Engineer: The site features a histidine on a loop of the target, a DUF3888 domain-containing protein from Bacillales. The binder is an antibody Fv, with heavy (HC) and light (LC) chains each numbered sequentially.

Target: MNKTMLPAIILTFLLLSFGGTPKATADTEIIPQDQFPSLLEGAFLRSLGWTILDIMEAHGDTQLFENERIEKISQNNGQYDVTLRVIGFEGAHSPPYKLIRMTIRFPGNGGNANYSVISYSHRIISDKEFEELTKNAMK

Starting design: VH: QVQLQQSGAELMKPGASVKISCKATGYTFEDSYMEWVKQRPGHGLEWIGEIDPFFDIKNYNEKFKGKATFTADTSSNTAYMQLSSLTSEDSAVYYCARFPSPVGGNFDYWGQGTSVTVSS VL: DIKMTQSPSSMYASLGERVTITCKASQDISNSLSWFQQKPGKSPKTLIYRASKLQDGVPSRFSGSGSGQDYSLTISSLEYEDMGIYYCLQNLKFPLTFGSGTKLEIK

Predicted structure:
């Protein structure tokens, strides 16, 4: 290797880095909802089962849930914000159905090494919306 | 093909315990609730309770608390119900049944039943 | 507990007749009701769920109707294979509760 070429290559690379900030081409990933979850999505969702229940309970939702899907993943400064949704049942495996959406940050803010809850929302949904949301969800 | 295969008939003495198995095939065991139902001759059907095999969360009919205990073994896709302190009132046919998910239906597949007879 | 009162407890009907079996809940159960058939020596089989939805593989002569506290199972034209015991079940609230059953016989 030529010693003079190595410094020039490094300098050129540094100049390209300053002149053209590399785009984080996967800063945000929108997960298609018209396909069944990939094995990776499924495995990750399963690993969150108790985390989801704990977050729901902390927000006053003590019902059971099914049909989880990841909707979006965003990366920011080494943290990942995962937006997921589940369907809650207020009855004994019966309507009313509730759409519960949350964004969870991994790893968490500050001293929390596990996760942080960034957003949480819920609403009652119709039977028609339930059918659409459960077509391609976790079984 | 979804199938629920229950353990065989049991002849038991009063005061004993019995454990009934329900082996699931043809679906992802953790994705559905397993329901347990009692049927005595002339008494129709009674819901004993259920288990969510994924979370290991159990819902018991209050009438059967202390009588029935549910477990699930996800490595063998088998749900279990133990009946303790058996009396003649426990002589019945016991069914397991699947509550499907994500479909918001009801018991869609039933086991063949397990007859438990408690001698006097 | 929600009580399910099922009527009649037994009945005879002729082939081809329209048969109606009723189930009354002790409170509004918001269509959270299923119908089951049990033939002699067999496990129960789901016919109807959510009051009116036909389970896959169930003949279209079976239908469910009702709302609030009052629900019905109808067989539009009775066939010999329909003999058995019919049960309703509510799943609005735990504990899940069955009706006492209706025995249907062909005369």

Analyst: That histidine is target H93. All structures and outcomes here are computed predictions, untested by experiment.

Engineer: The first round pairs HC E50Y with LC F94Q. E50 hydrogen-bonds to target H93, and F94 rests against target A92.

Analyst: The modelled interaction gets much weaker, with no reliable pose. Either lost contact could be responsible.

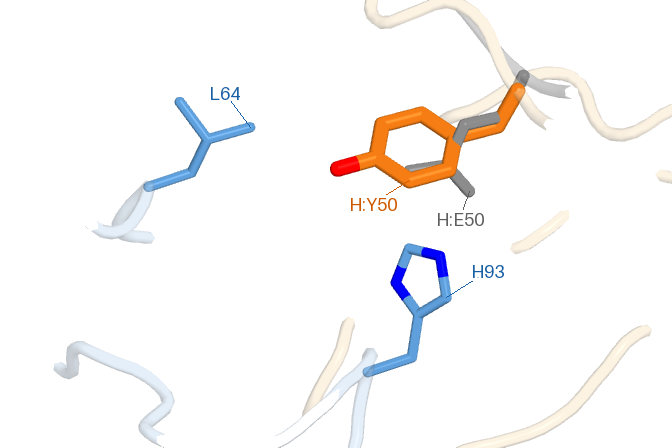
HC E50Y beside target L64 and H93, with the old side chain gray, the new orange and target residues blue. In every panel, a dashed line is a polar contact in that particular model; the text follows the consensus of the predictions, so the two can differ.

Engineer: What about HC D31E with LC R50L? D31 forms a salt bridge with target R46 and touches K139; R50 grazes target Y97 and D127.

Analyst: Much weaker in the model, and the placement is uncertain. Glutamate keeps the charge with longer reach, while leucine removes one; their effects can't be separated.

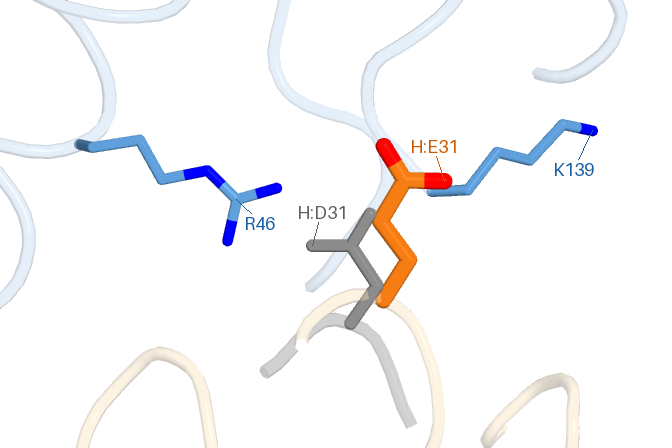
HC D31E with target R46 and K139.

Engineer: Next is HC Y33M, where tyrosine lies against target L64 and H93.

Analyst: The modelled interaction holds level. Methionine touches both residues, so a flexible nonpolar chain apparently suffices. The baseline keeps tyrosine.

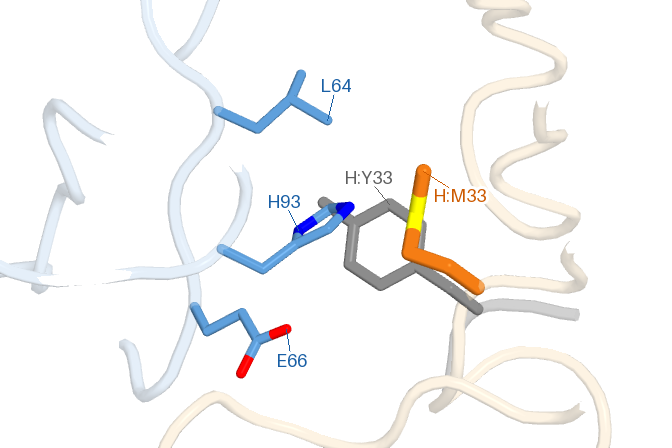
HC Y33M with target L64, E66 and H93.

Engineer: And LC N91F with LC L96Y? N91 hydrogen-bonds to target A92 and S94; L96 brushes A92.

Analyst: The modelled interaction weakens, and no dependable pose emerges. Phenylalanine lacks asparagine's hydrogen-bonding amide, and either new ring might crowd the loop.

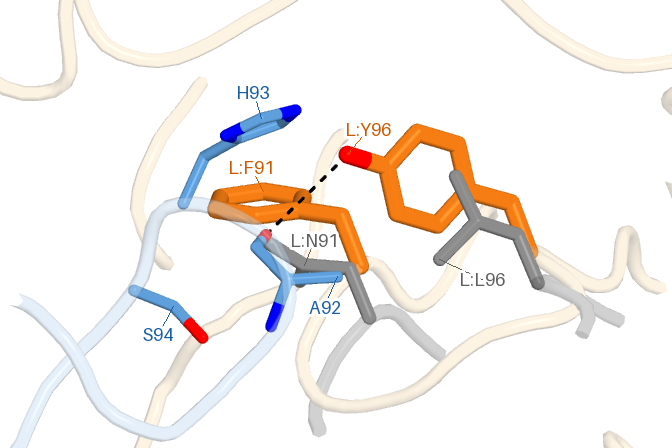
LC N91F and L96Y with target A92, H93 and S94.

Engineer: LC L92G removes a side chain from a residue whose backbone hydrogen-bonds to that of target A92.

Analyst: The modelled interaction gets stronger, making this the baseline. Glycine only skims target G91, A92, S94 and P95. Contacts don't explain the gain, though less bulk or a freer backbone may help the loops fit.

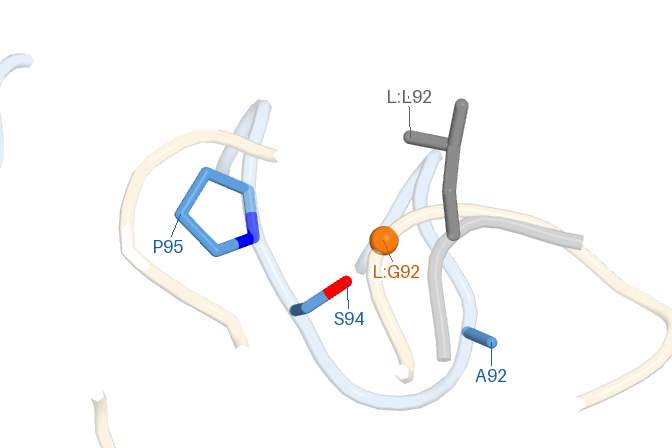
LC L92G with target A92, S94 and P95.

Engineer: Now HC F99V with LC R50S. F99 presses on target H93, and R50 in this baseline pairs with target E131.

Analyst: That leaves the modelled interaction far weaker. Valine still touches H93, but the salt bridge goes, the pose moves, and HC F55 leaves target W50 and L53. The smaller side chain, the lost charge or both may be responsible.

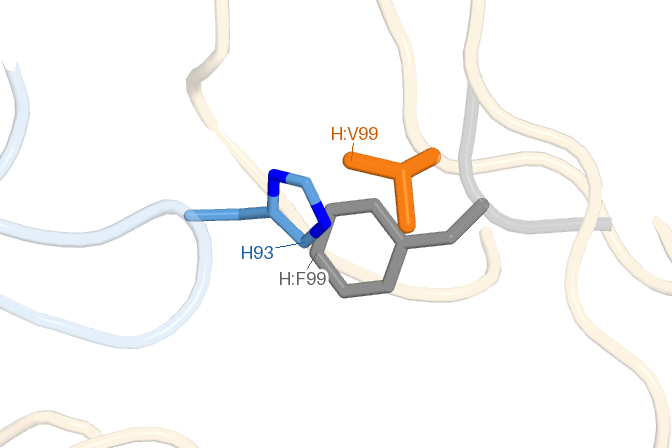
HC F99V with target H93.

Engineer: HC F55Y adds a hydroxyl to a ring lying against target G49, W50, L53 and F65.

Analyst: The modelled interaction gets weaker. Tyrosine gains a hydrogen bond to target E68 but loses L53 and F65, suggesting that this greasy patch suits an entirely nonpolar ring.

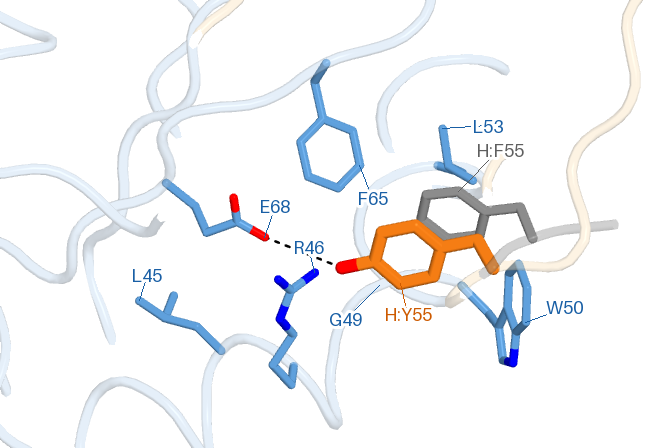
HC F55Y with target G49, W50, L53, F65 and E68.

Engineer: What does HC P102K do? This CDR-H3 proline touches target F89 and H93.

Analyst: The modelled interaction is about unchanged, so proline stays. Lysine's backbone hydrogen-bonds to target E66 and H93, while LC R50 loses its salt bridge. Gains and losses may cancel.

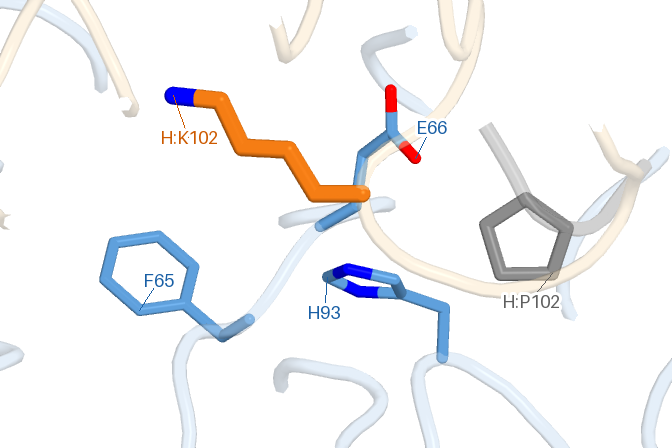
HC P102K with target F65, E66 and H93, the old binder overlaid on the new pose.

Engineer: Suppose HC P102K comes with LC N91D, changing both that proline and the asparagine bonded to target A92 and S94.

Analyst: Then the modelled interaction weakens sharply. Lysine's backbone still bonds to target E66, and aspartate's to A92 and S94, but the asparagine side-chain bond is gone. Since P102K alone is neutral, suspicion falls on aspartate, which cannot donate that hydrogen bond.

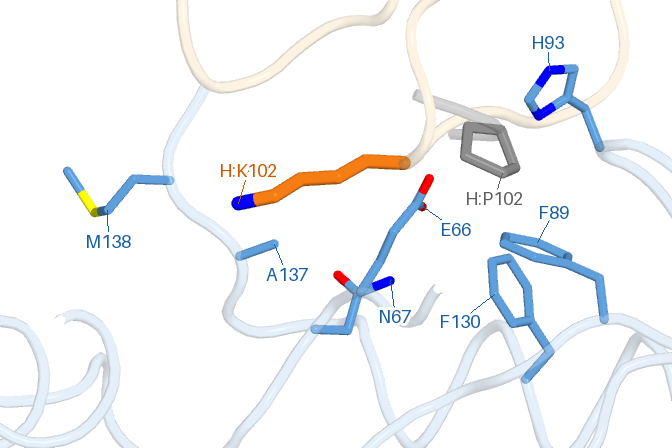
HC P102K with target E66, N67, F89, H93 and F130.

Engineer: Next come HC F55G and LC K93I. F55 covers the target's W50 patch; K93 hardly reaches target A92.

Analyst: A far weaker modelled interaction results, without a trustworthy pose. Stripping the ring from that patch is a plausible cause, though K93I may contribute.

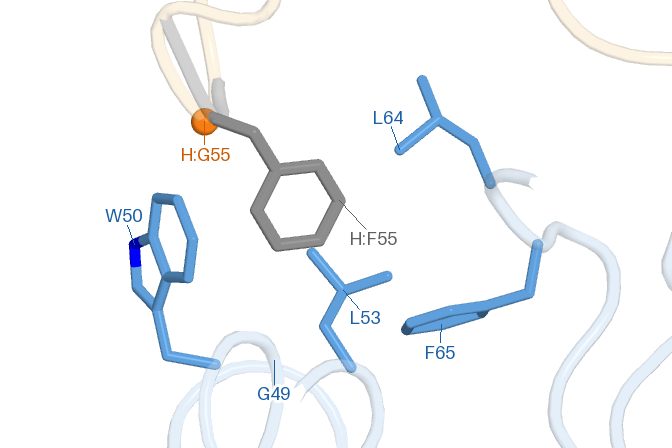
HC F55G with target G49, W50, L53 and F65, the variant overlaid on the earlier pose.

Engineer: How about HC P53I with HC P102I? P53 has no lasting target contact, and P102 meets target F89 and H93.

Analyst: The modelled interaction strengthens, and both join the baseline. I102 nestles against target E66, I87, F89, H93, Y97 and F130, with a backbone hydrogen bond to E66, although LC R50 loses its salt bridge. Filling this largely nonpolar pocket probably helps, but I53, still out of contact, could act indirectly.

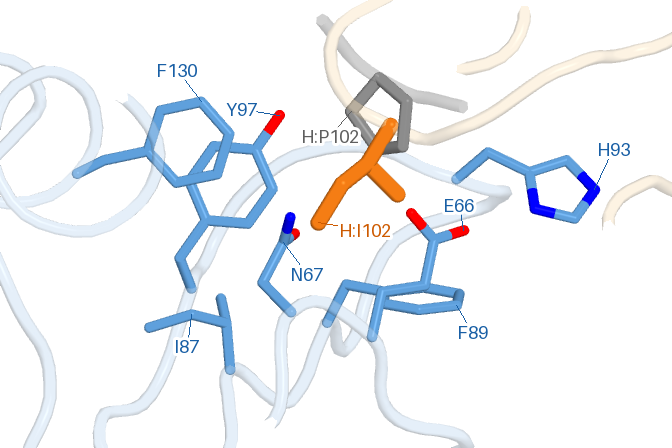
HC P102I with target E66, I87, F89, H93, Y97 and F130.

Engineer: Then HC I57V with HC I102Y. I57 touches target W50, and I102 occupies that pocket.

Analyst: In the model, the interaction gets much weaker. Valine loses W50, and tyrosine lies outside the pocket against target M138. The ring may be too large, though the shortened valine could matter too.

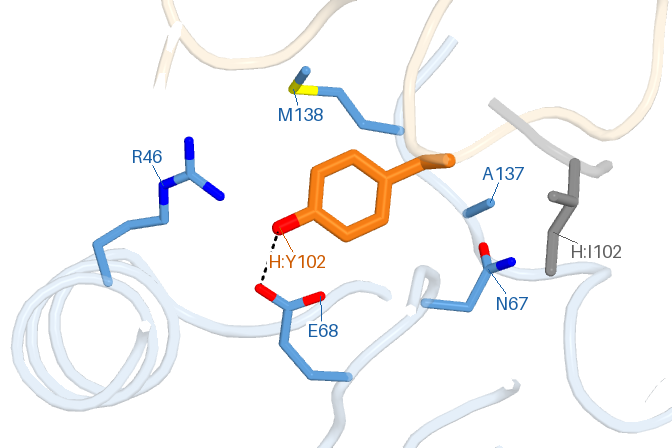
HC I102Y with target R46, N67, E68, A137 and M138, the old binder overlaid on the new pose.

Engineer: This round combines HC E50Y with HC N106G. E50 hydrogen-bonds to target H93; N106 makes no consistent contact.

Analyst: The modelled interaction gets stronger, and both carry forward. Y50 lies against H93, HC E35 now hydrogen-bonds to it, and LC S30 reaches target P95. G106 stays out of contact but might loosen CDR-H3. Neither replacement is isolated, so the opposite result in the first round may reflect LC F94Q or the different baseline.

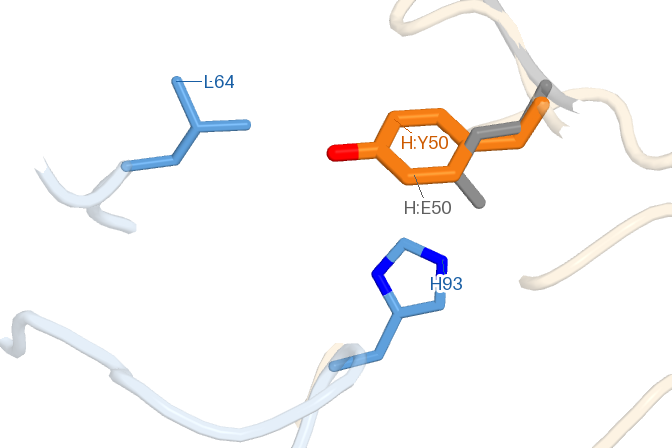
HC E50Y with target L64 and H93.

Engineer: What of HC F99Q alone, replacing the phenylalanine against target H93?

Analyst: The modelled interaction becomes far weaker. Glutamine still touches H93, but the light chain loses its contact with target P95, its salt bridge to E131 and a hydrogen bond to S94. With valine also appearing in a weaker prediction, the aromatic ring seems to help position the loop.

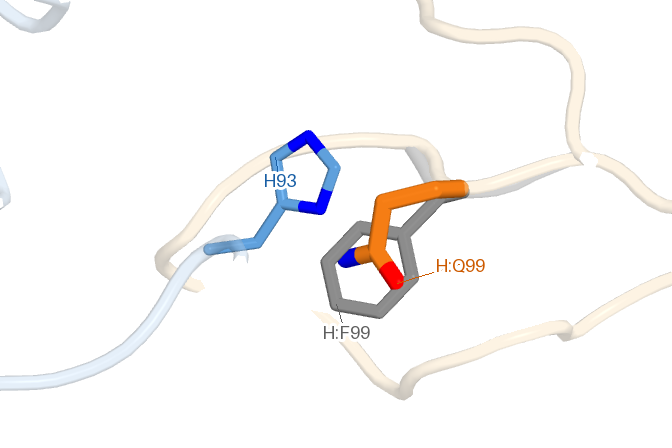
HC F99Q with target H93.

Engineer: And HC S101I with LC R50L? S101 grazes target E66, while R50 again pairs with target E131.

Analyst: Much weaker, as modelled. I101 presses on E66, but HC I102 loses target E66 and I87, and leucine gives up the salt bridge, merely brushing target P95. Crowding and lost charge are both plausible.

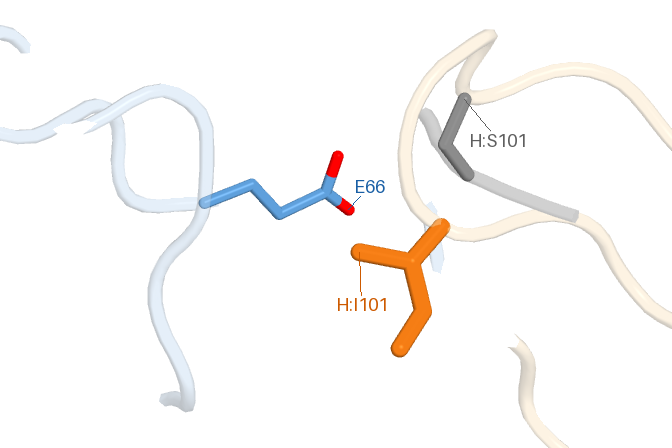
HC S101I with target E66.

Engineer: LC D56A changes a residue with no persistent target contact.

Analyst: The modelled interaction stays much the same. Alanine makes no steady contact either, so the position seems peripheral, and the baseline stands.

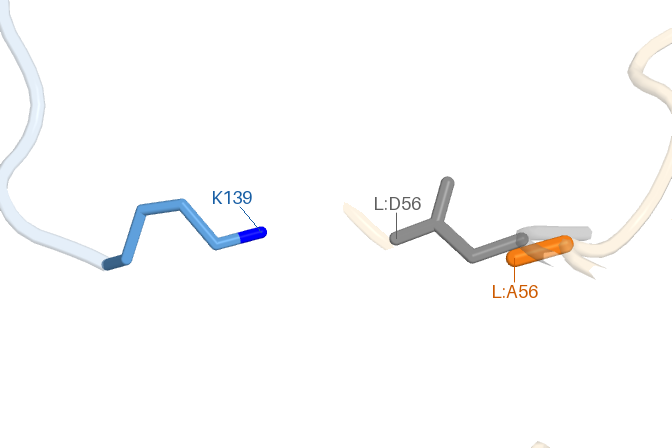
LC D56A with target K139.

Engineer: Which design comes out best?

Analyst: The one carrying LC L92G and HC E50Y, P53I, P102I and N106G. Its predicted interaction is far stronger than the starting design's, with a confidently modelled interface.

Final design: VH: QVQLQQSGAELMKPGASVKISCKATGYTFEDSYMEWVKQRPGHGLEWIGYIDIFFDIKNYNEKFKGKATFTADTSSNTAYMQLSSLTSEDSAVYYCARFPSIVGGGFDYWGQGTSVTVSS VL: DIKMTQSPSSMYASLGERVTITCKASQDISNSLSWFQQKPGKSPKTLIYRASKLQDGVPSRFSGSGSGQDYSLTISSLEYEDMGIYYCLQNGKFPLTFGSGTKLEIK

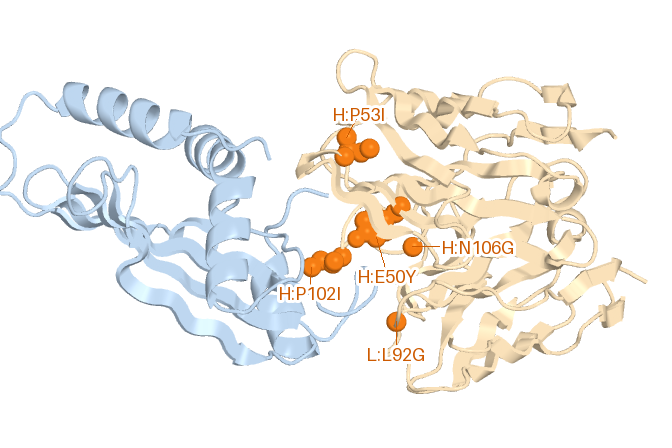
The final complex, with the target pale blue, the binder pale orange and side chains differing from the start as orange spheres.

Engineer: What does this target want from a binder?

Analyst: The predictions favor aromatic rings around target H93, from HC Y33, Y50 and especially F99, with HC E35 supplying a hydrogen bond. They favor a branched nonpolar side chain at HC 102 for the pocket around target F89, and phenylalanine at HC 55 for the W50 patch. Along target A92 and S94, they favor asparagine at LC 91 and glycine at LC 92. HC D31 and LC R50 provide salt bridges to target R46 and E131, though neither is varied alone.

They disfavor a hydroxyl at HC 55, glutamine at HC 99 and probably a negative charge at LC 91. Extra bulk at HC 101, a tyrosine at HC 102 and loss of LC F94 also look risky, but that evidence comes only from paired replacements.